Q: The target is a pheromone from Sordariomycetes fungi, with the sequence MAKLFAIILATVAAISGVQAQSCPGNARLCGSEIVNDYQCVERASLIFLTPVGNEPEDCIFPTNEFGEPQARGTACCAIGRCTPSGNSAICD

The starting nanobody, numbered sequentially along its chain, is QVQLVESGGGLVQPGRSLRLSCAASGYDIRDFSTAWYRQAPGKQRELVASIFSDGITGYADSVKGRFTISRDNGKNTVYLQMNSLKPEDTAVYYCNVGFGEYWGQGTQVTVSS

Predicted structure:
């Protein structure tokens, strides 16, 4: 119960803050990391960056210095083959 | 400190055009993607159009060919040009920055004969 109050007072601003909502900058991330782990971009937006015929979760998205995913440079793995590896995801 | 102000909504007849503006302050629109969402009564909010930080644009199928997203970096403003409006385009339109981080208050678009 005490943790709920601390979340409301301090973490609401932090959760909604710019830094908390950004993806890692200058990275290559699986769409699964972006949507499910970092939660920095909603899936519907990531679809616009995703090559036709692919699920965003299976693609590697480069991010710019501000953590924004880019369409340019996005490459897709086979289904289920995008593997997070810090800031340098791979297709395995 | 980040502020987004939408404007340009209104009541128009089918087939007419409107241009929505999203004036941003507190950041540079070139550094983050901007998207337009819309929400009709009783429906979930849906993504309409995006302009990404590198200038690439994307559109929902329901608006492709009729709507155009653009930006004026000198005015730090993103626009949604809406042509050939239909009654099904009636909604509150929101601009959004940083993939959900910041939202404007919305502007009502009503297309009615």
């Amino acid at each position: 119960m005490a943790k709920l109050f601390a979340i409301i007072l301090a973490t609401v601003a932090a959760i909604s803050g710019v830094q908390a909502q950004s993806c890692p900058g200058n990275a290559r991330l699986c769409g699964s990391e972006i949507v499910n782990d970092y939660q920095c971009v909603e899936r519907a937006s990531l679809i616009f960056l995703t090559p036709v015929g692919n699920e965003p979760e299976d693609c590697i998205f480069p991010t710019n210095e501000f953590g924004e995913p880019q369409a340019r440079g996005t490459a897709c793995c086979a289904i289920g083959r995008c593997t997070p590896s810090g800031n340098s995801a791979i297709c395995d | 400190q980040v502020q987004l102000v939408e404007s340009g909504g209104g009541l128009v007849q089918p087939g007419r055009s409107l241009r929505l503006s999203c004036a941003a302050s507190g950041y540079d629109i070139r550094d983050f993607s901007t998207a337009w969402y819309r929400q009709a009564p009783g429906k979930q909010r849906e993504l309409v159009a995006s302009i990404f930080s590198d200038g690439i644009t994307g559109y929902a199928d329901s608006v492709k060919g009729r709507f155009t997203i653009s930006r004026d970096n000198g005015k730090n403003t993103v626009y949604l040009q809406m042509n050939s409006l239909k009654p099904e385009d009636t909604a509150v339109y929101y601009c959004n920055v940083g993939f959900g981080e910041y939202w404007g208050q919305g502007t009502q678009v009503t297309v009615s004969s």

A: All structures and binding effects here come from computation rather than measurement.

Q: What does histidine in place of the binder's Phe32, in CDR1, do?

A: The modelled interaction gets stronger. Histidine keeps the packing against the target's Phe66 and Glu68 and adds a hydrogen bond to Glu68, which phenylalanine's ring cannot make. The pose shifts too: the binder's Ile56 reaches the target's Ala71, while its Ser33 loses a hydrogen bond to Glu68. This design becomes the baseline.

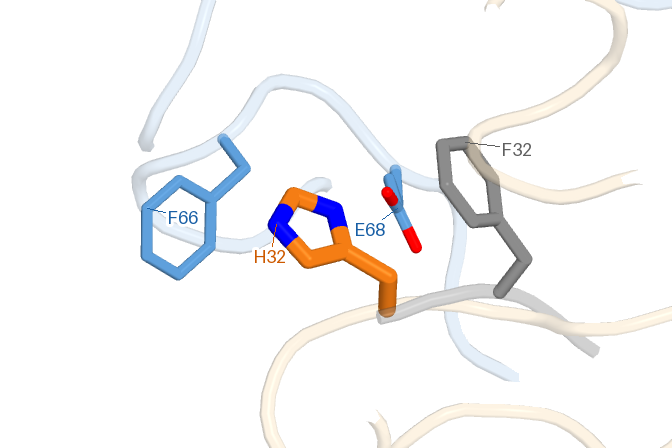
Histidine replacing Phe32 beside the target's Phe66 and Glu68, with the old side chain gray, the new one orange and target residues blue. Dashes in these pictures mark polar contacts in a single prediction; the text goes by what most predictions agree on, which may be fewer bonds.

Q: What about leucine in place of Asp54, in the binder's CDR2?

A: The modelled interaction gets much weaker, and the baseline stands. Aspartate only grazes the target's Gln70, Ala71 and Arg72 at this stage, so its contacts hardly explain the drop. Leucine yields no reliable pose to examine.

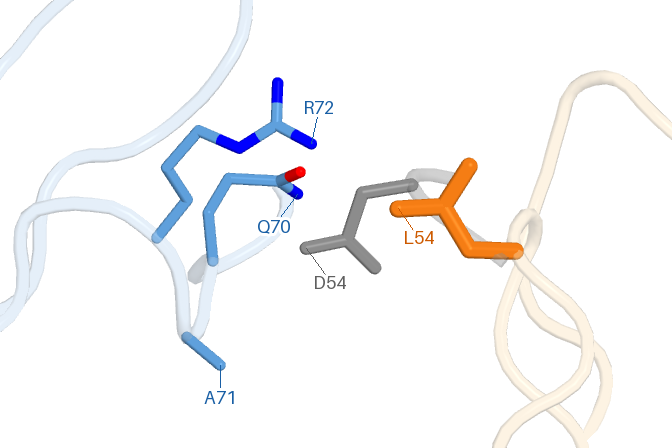
Leucine replacing Asp54 near the target's Gln70, Ala71 and Arg72.

Q: And phenylalanine in place of Tyr59, also in CDR2?

A: The modelled interaction is essentially unchanged. Either ring just brushes the target's Phe48, so the hydroxyl seems dispensable. The baseline keeps tyrosine.

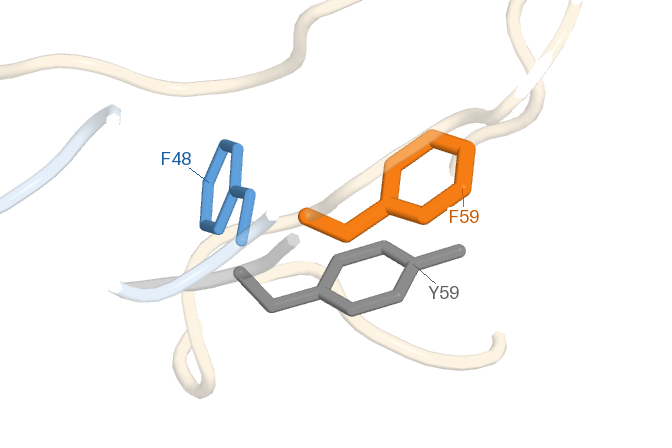
Phenylalanine replacing Tyr59 near the target's Phe48.

Q: How does histidine in place of Ser33, in CDR1, fare?

A: It makes the modelled interaction stronger and joins the baseline. Both residues hydrogen-bond to the target's Glu68 through their own backbone, so the contacts leave the gain unexplained.

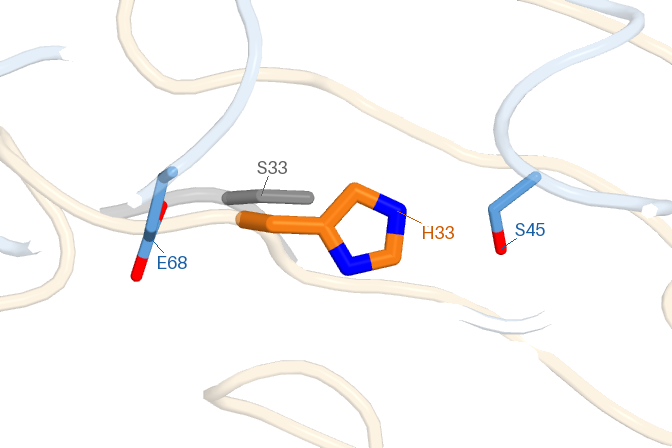
Histidine replacing Ser33, with the target's Ser45 and Glu68.

Q: What if a round combines tyrosine in place of Ile56 with phenylalanine in place of Tyr59?

A: The modelled interaction gets much stronger, and both CDR2 mutations are carried forward. Isoleucine packs against the target's Ala71, whereas the larger tyrosine covers Leu49 as well. The binder's Phe59 still only skims the target's Phe48. Since that mutation made no real difference alone, the gain probably comes from Tyr56 burying more hydrophobic surface.

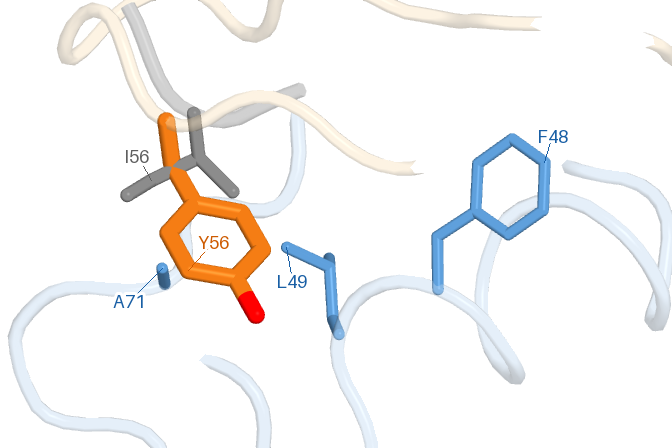
Tyrosine replacing Ile56, with the target's Phe48, Leu49 and Ala71.

Q: What happens with tryptophan in place of the binder's Asp54?

A: The modelled interaction becomes far weaker. In the current baseline, aspartate rests against the target's Gln70 and hydrogen-bonds to the backbone of Ala71 and Arg72. Tryptophan cannot accept hydrogen bonds as a carboxylate does, which may matter, but it gives no dependable pose. Aspartate stays.

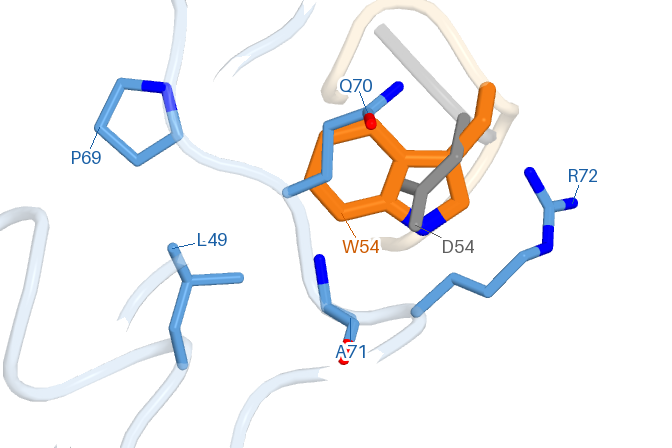
Tryptophan replacing Asp54, overlaid on the earlier pose near the target's Gln70, Ala71 and Arg72.

Q: Back in CDR1, what about tyrosine in place of His32?

A: A much weaker modelled interaction results, so histidine remains. Tyrosine still lies against the target's Phe66 and Glu68, and the binder's Asp31 now touches Phe66, but the hydrogen bond to Glu68 is gone. Tyrosine has a donor of its own, though presumably in the wrong place.

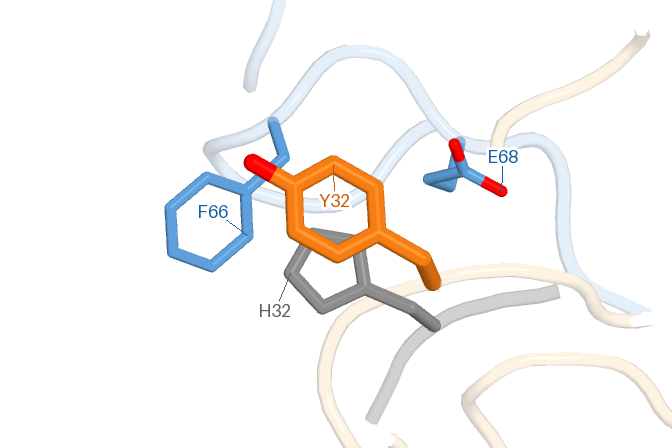
Tyrosine replacing His32 by the target's Phe66 and Glu68, with the old binder overlaid on the new pose.

Q: Suppose the binder gets glutamine in place of His33 and valine in place of Asp54?

A: Together they make the modelled interaction much weaker, and neither is kept. The baseline uses these positions to hydrogen-bond to the target's Glu68 and to the backbone of Ala71 and Arg72. The variant has no trustworthy pose. Losing aspartate is a plausible cause, given the earlier rounds, but the two effects cannot be separated.

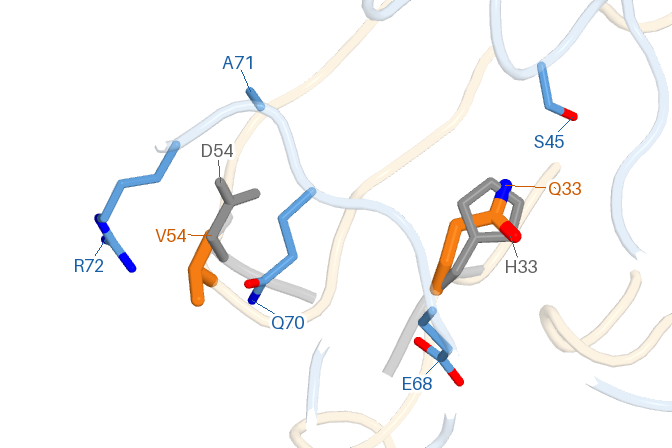
Glutamine replacing His33 and valine replacing Asp54, overlaid on the earlier pose with the target's Glu68, Gln70, Ala71 and Arg72.

Q: What about valine in place of Phe59, with histidine in place of Phe99 in CDR3?

A: The modelled interaction gets weaker, and the baseline holds. Position 59 remains at the fringe of the target's Phe48. The binder's Phe99 spans the target's Val41, Ser45, Glu68 and Pro69, while the smaller, more polar histidine keeps only Val41 and Glu68. That lost packing may be responsible, although neither mutation is tested alone.

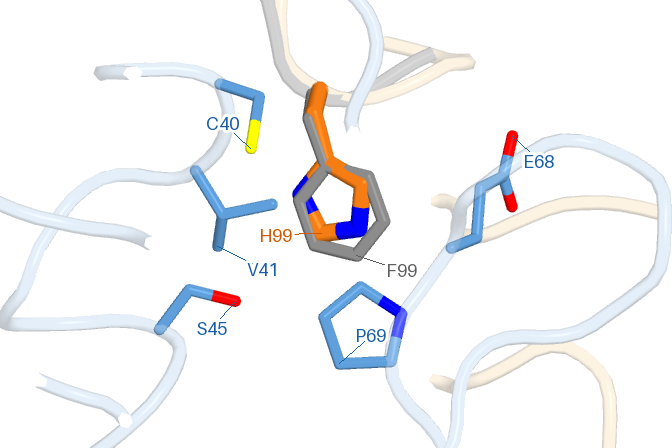
Histidine replacing Phe99 among the target's Val41, Ser45, Glu68 and Pro69.

Q: And proline in place of Phe99?

A: This leaves the modelled interaction much weaker and is discarded. The ring's packing disappears, and in a shifted pose proline merely grazes the target's Gln19, Gln21, Gln39 and Glu42. The binder's His33 gains contacts with the target's Val41 and Glu68, but His32 leaves Phe66 and Asp54 loses its bond to Arg72. A broad hydrophobic ring seems to help seat the binder, and proline may also distort the loop.

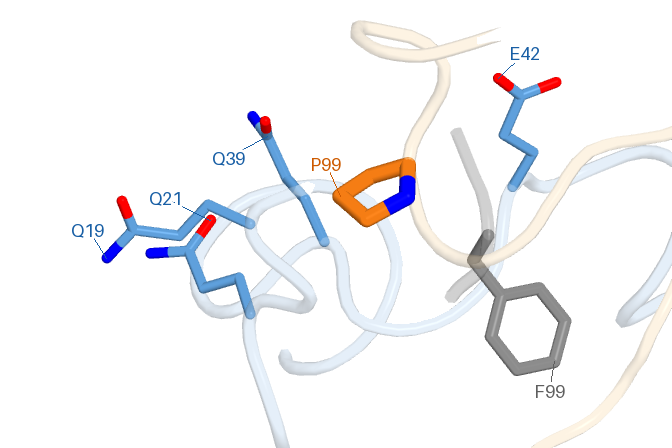
Proline replacing Phe99 near the target's Gln19, Gln21, Gln39 and Glu42, with the old binder overlaid on the new pose.

Q: What does methionine in place of Phe52, in CDR2, do?

A: The modelled interaction gets far weaker, so phenylalanine stays. Its ring sits against Phe48 and Leu49 on the target's helix, while methionine keeps Leu49 and trades Phe48 for Gln70. The pose moves, and despite some new contacts, the binder's Ser53 and Asp54 lose hydrogen bonds to the target's Asn64 and Ala71, respectively. A flexible chain apparently cannot stand in for the flat ring.

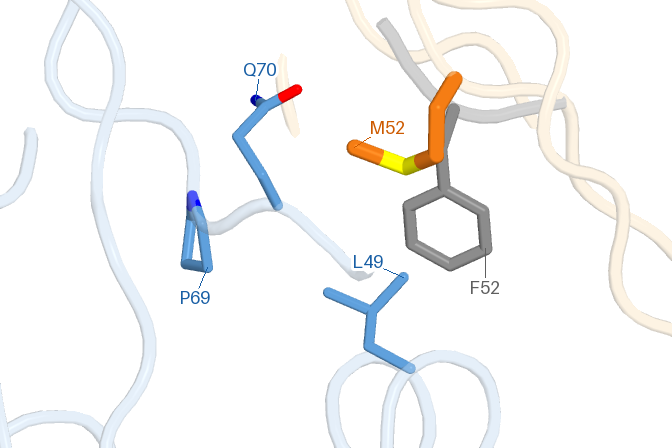
Methionine replacing Phe52 near the target's Leu49, Pro69 and Gln70, with the old binder overlaid on the new pose.

Q: How about proline in place of Asp54?

A: The modelled interaction weakens, and the baseline is retained. Proline makes only glancing contact with the target's Gln70 and no bonds to the backbone. The neighbouring binder residue Ser53 also loses its hydrogen bonds to the target's Asn64 and Gln70. A new bond from the binder's Tyr56 to the backbone of the target's Phe48 evidently does not compensate.

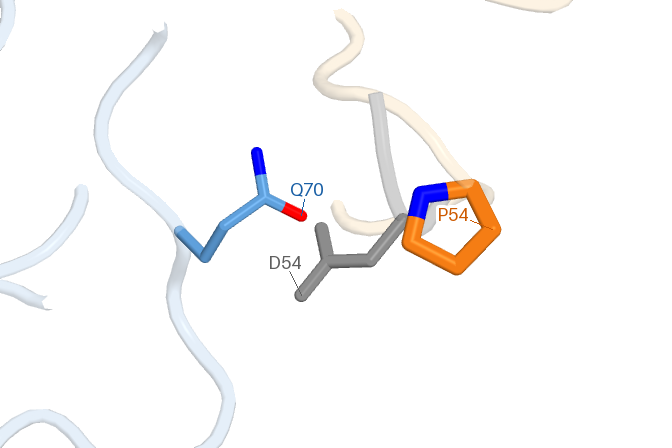
Proline replacing Asp54 beside the target's Gln70, with the old binder overlaid on the new pose.

Q: What comes of leucine in place of Gly58, in CDR2?

A: The modelled interaction gets much weaker, and glycine is kept. Glycine scarcely meets the target's Phe48, whereas leucine packs against Phe48 and Ala71. However, the binder's framework loses contacts: Tyr37 with the target's Glu42, and Leu47 with Ala44. The added bulk may wedge that side of the interface apart.

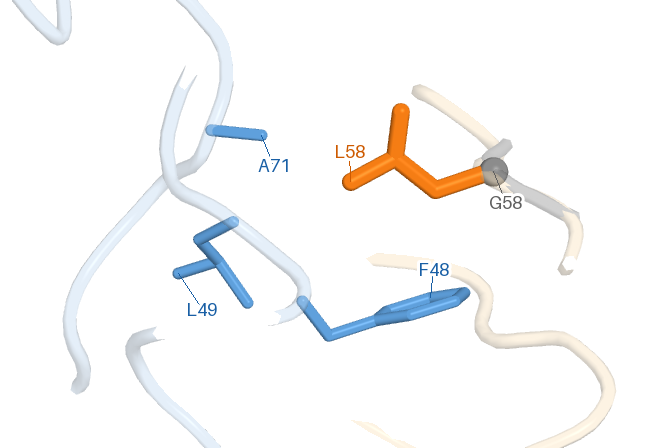
Leucine replacing Gly58 near the target's Phe48, Leu49 and Ala71, with the old binder overlaid on the new pose.

Q: And asparagine in place of Asp54?

A: The modelled interaction is far weaker, so aspartate remains. Asparagine has nearly the same shape, yet it only brushes the target's Gln70 and Arg72 and loses both backbone hydrogen bonds. The binder's Tyr56 does gain one to the backbone of the target's Phe48. This suggests that the charged carboxylate matters, perhaps helped by the positive Arg72 nearby.

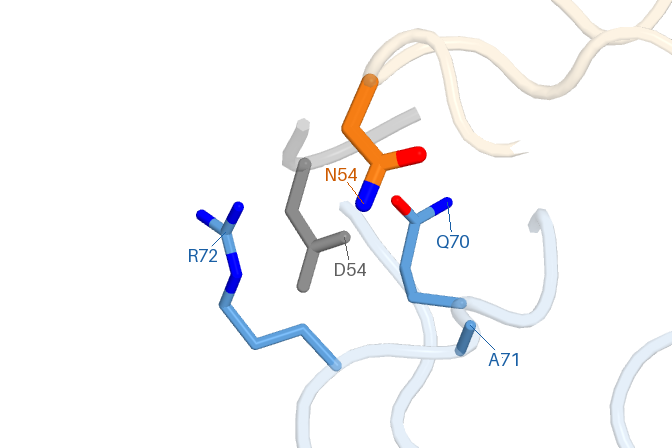
Asparagine replacing Asp54 by the target's Gln70, Ala71 and Arg72.

Q: What about methionine in place of Gly58?

A: It makes the modelled interaction much weaker and is dropped. Like leucine, it packs against the target's Phe48 and Ala71 while the binder's Tyr37 and Leu47 lose Glu42 and Ala44, here in a shifted pose. Even a flexible side chain seems too large for this spot.

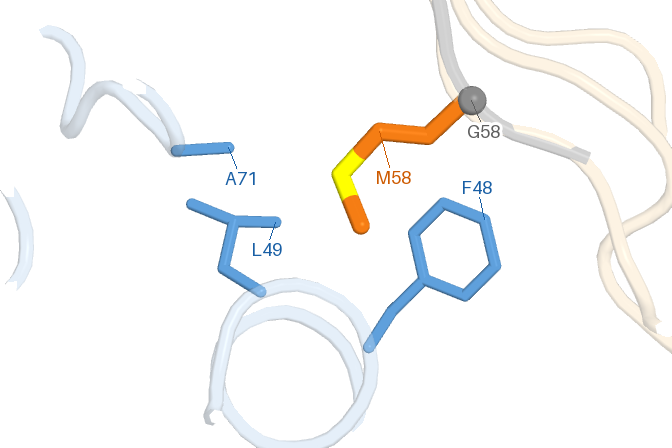
Methionine replacing Gly58 near the target's Phe48, Leu49 and Ala71, with the old binder overlaid on the new pose.

Q: What if the binder goes back to phenylalanine in place of His32?

A: The modelled interaction gets much weaker, and histidine stays. Packing against the target's Phe66 and Glu68 survives, but the hydrogen bond to Glu68 does not. With the tyrosine result, this points to that bond as histidine's advantage.

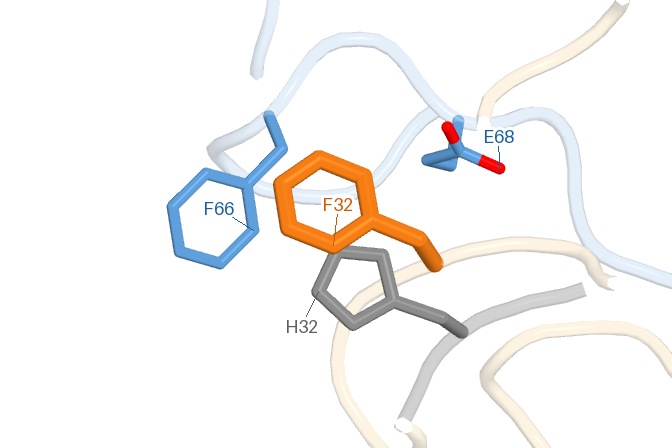
Phenylalanine replacing His32 beside the target's Phe66 and Glu68.

Q: How does phenylalanine in place of Tyr56 compare?

A: The modelled interaction stays about the same. Both rings cover the target's Leu49 and Ala71, which suggests that the ring matters and the hydroxyl adds little. The baseline keeps tyrosine.

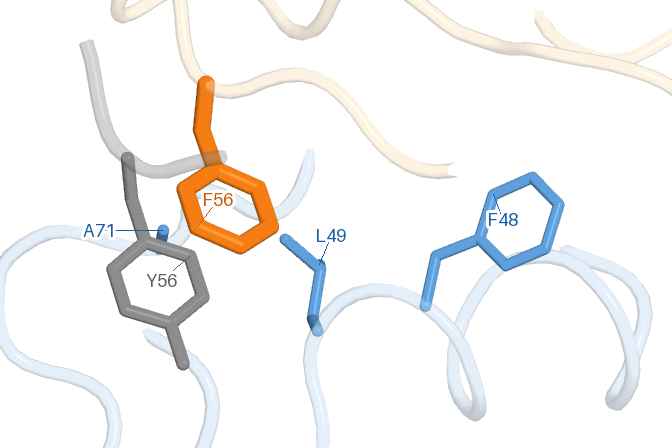
Phenylalanine replacing Tyr56, with the target's Phe48, Leu49 and Ala71.

Q: What about arginine in place of both Phe52 and Ser53 in the binder?

A: The modelled interaction becomes much weaker, and both mutations are dropped. They replace a ring that packs on the target's Phe48 and Leu49 and a small residue that hydrogen-bonds to Asn64 and Gln70. Long, charged side chains plausibly suit neither role, but no reliable pose emerges and neither can be singled out.

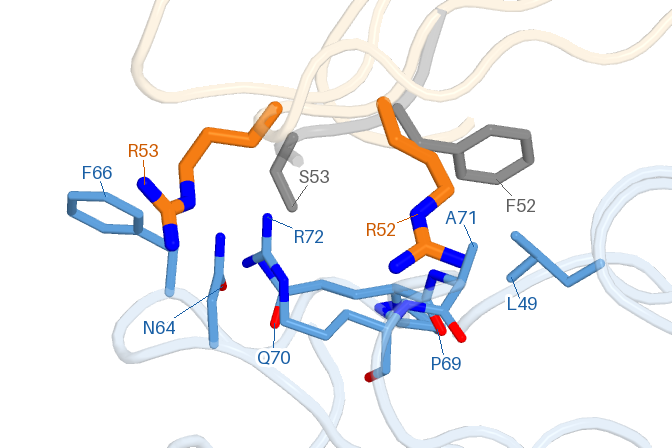
Arginines replacing Phe52 and Ser53, overlaid on the earlier pose with the target's Leu49, Asn64 and Gln70.

Q: And tyrosine in place of Asp54?

A: The modelled interaction gets weaker, leaving the baseline as it is. In a shifted pose, tyrosine packs against the target's Glu68 and Gln70 and hydrogen-bonds to the backbone of Pro69 and Ala71, but not Arg72. The binder's Phe52 and Ser53 now engage Glu68, while its His32 loses both Glu68 and Phe66. The new contacts apparently fall short of those they displace.

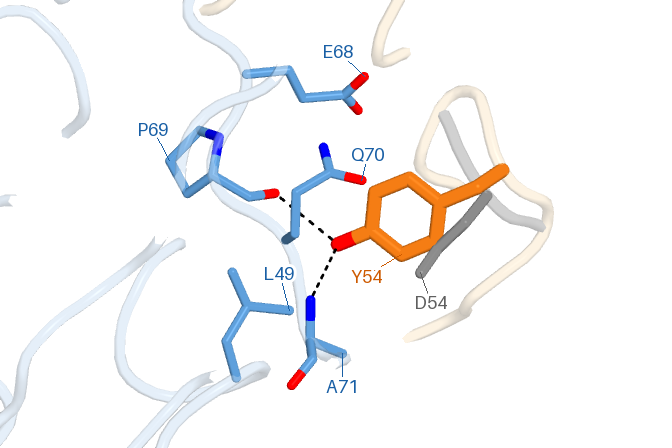
Tyrosine replacing Asp54 near the target's Glu68, Pro69, Gln70 and Ala71, with the old binder overlaid on the new pose.

Q: Which design is best overall?

A: The one carrying His32, His33, Tyr56 and Phe59. Its modelled interaction is much stronger than the starting nanobody's, and its interface is confidently predicted. Its sequence is QVQLVESGGGLVQPGRSLRLSCAASGYDIRDHHTAWYRQAPGKQRELVASIFSDGYTGFADSVKGRFTISRDNGKNTVYLQMNSLKPEDTAVYYCNVGFGEYWGQGTQVTVSS

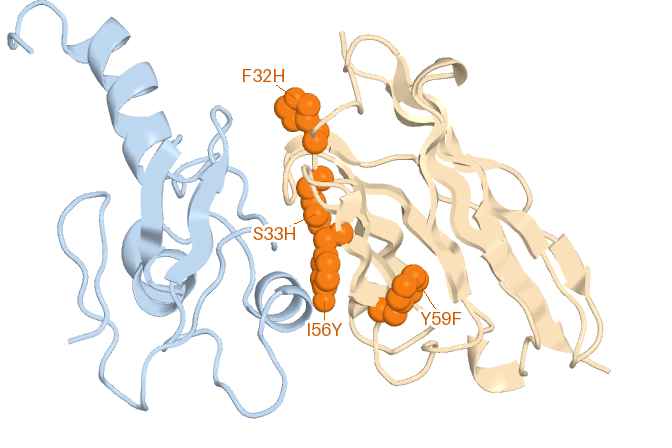
The whole final complex, with the target pale blue, the binder pale orange and the side chains that differ from the start as orange spheres.

Q: What does this target want from a binder?

A: The predictions favor aromatic rings on its hydrophobic surfaces: the binder's Phe52 against the target's Phe48 and Leu49, tyrosine or phenylalanine at 56 over Leu49 and Ala71, and Phe99 across Val41, Ser45, Glu68 and Pro69.

Along the target's loop, they favor well-placed polar groups. The binder's His32 packs against Phe66 and hydrogen-bonds to Glu68, and its Asp54 bonds to the backbone of Ala71 and Arg72. Histidine is preferred over serine at 33, for unclear reasons. The binder's Ser53, Tyr37, Leu47 and Ser50 complete the interface, though none is tested alone, and position 59 accepts tyrosine or phenylalanine.

The predictions argue against replacing Asp54, even with asparagine, against phenylalanine or tyrosine at 32, and against giving up the rings at 52 and 99. They also disfavor bulk at Gly58, where extra local packing comes with the loss of framework contacts.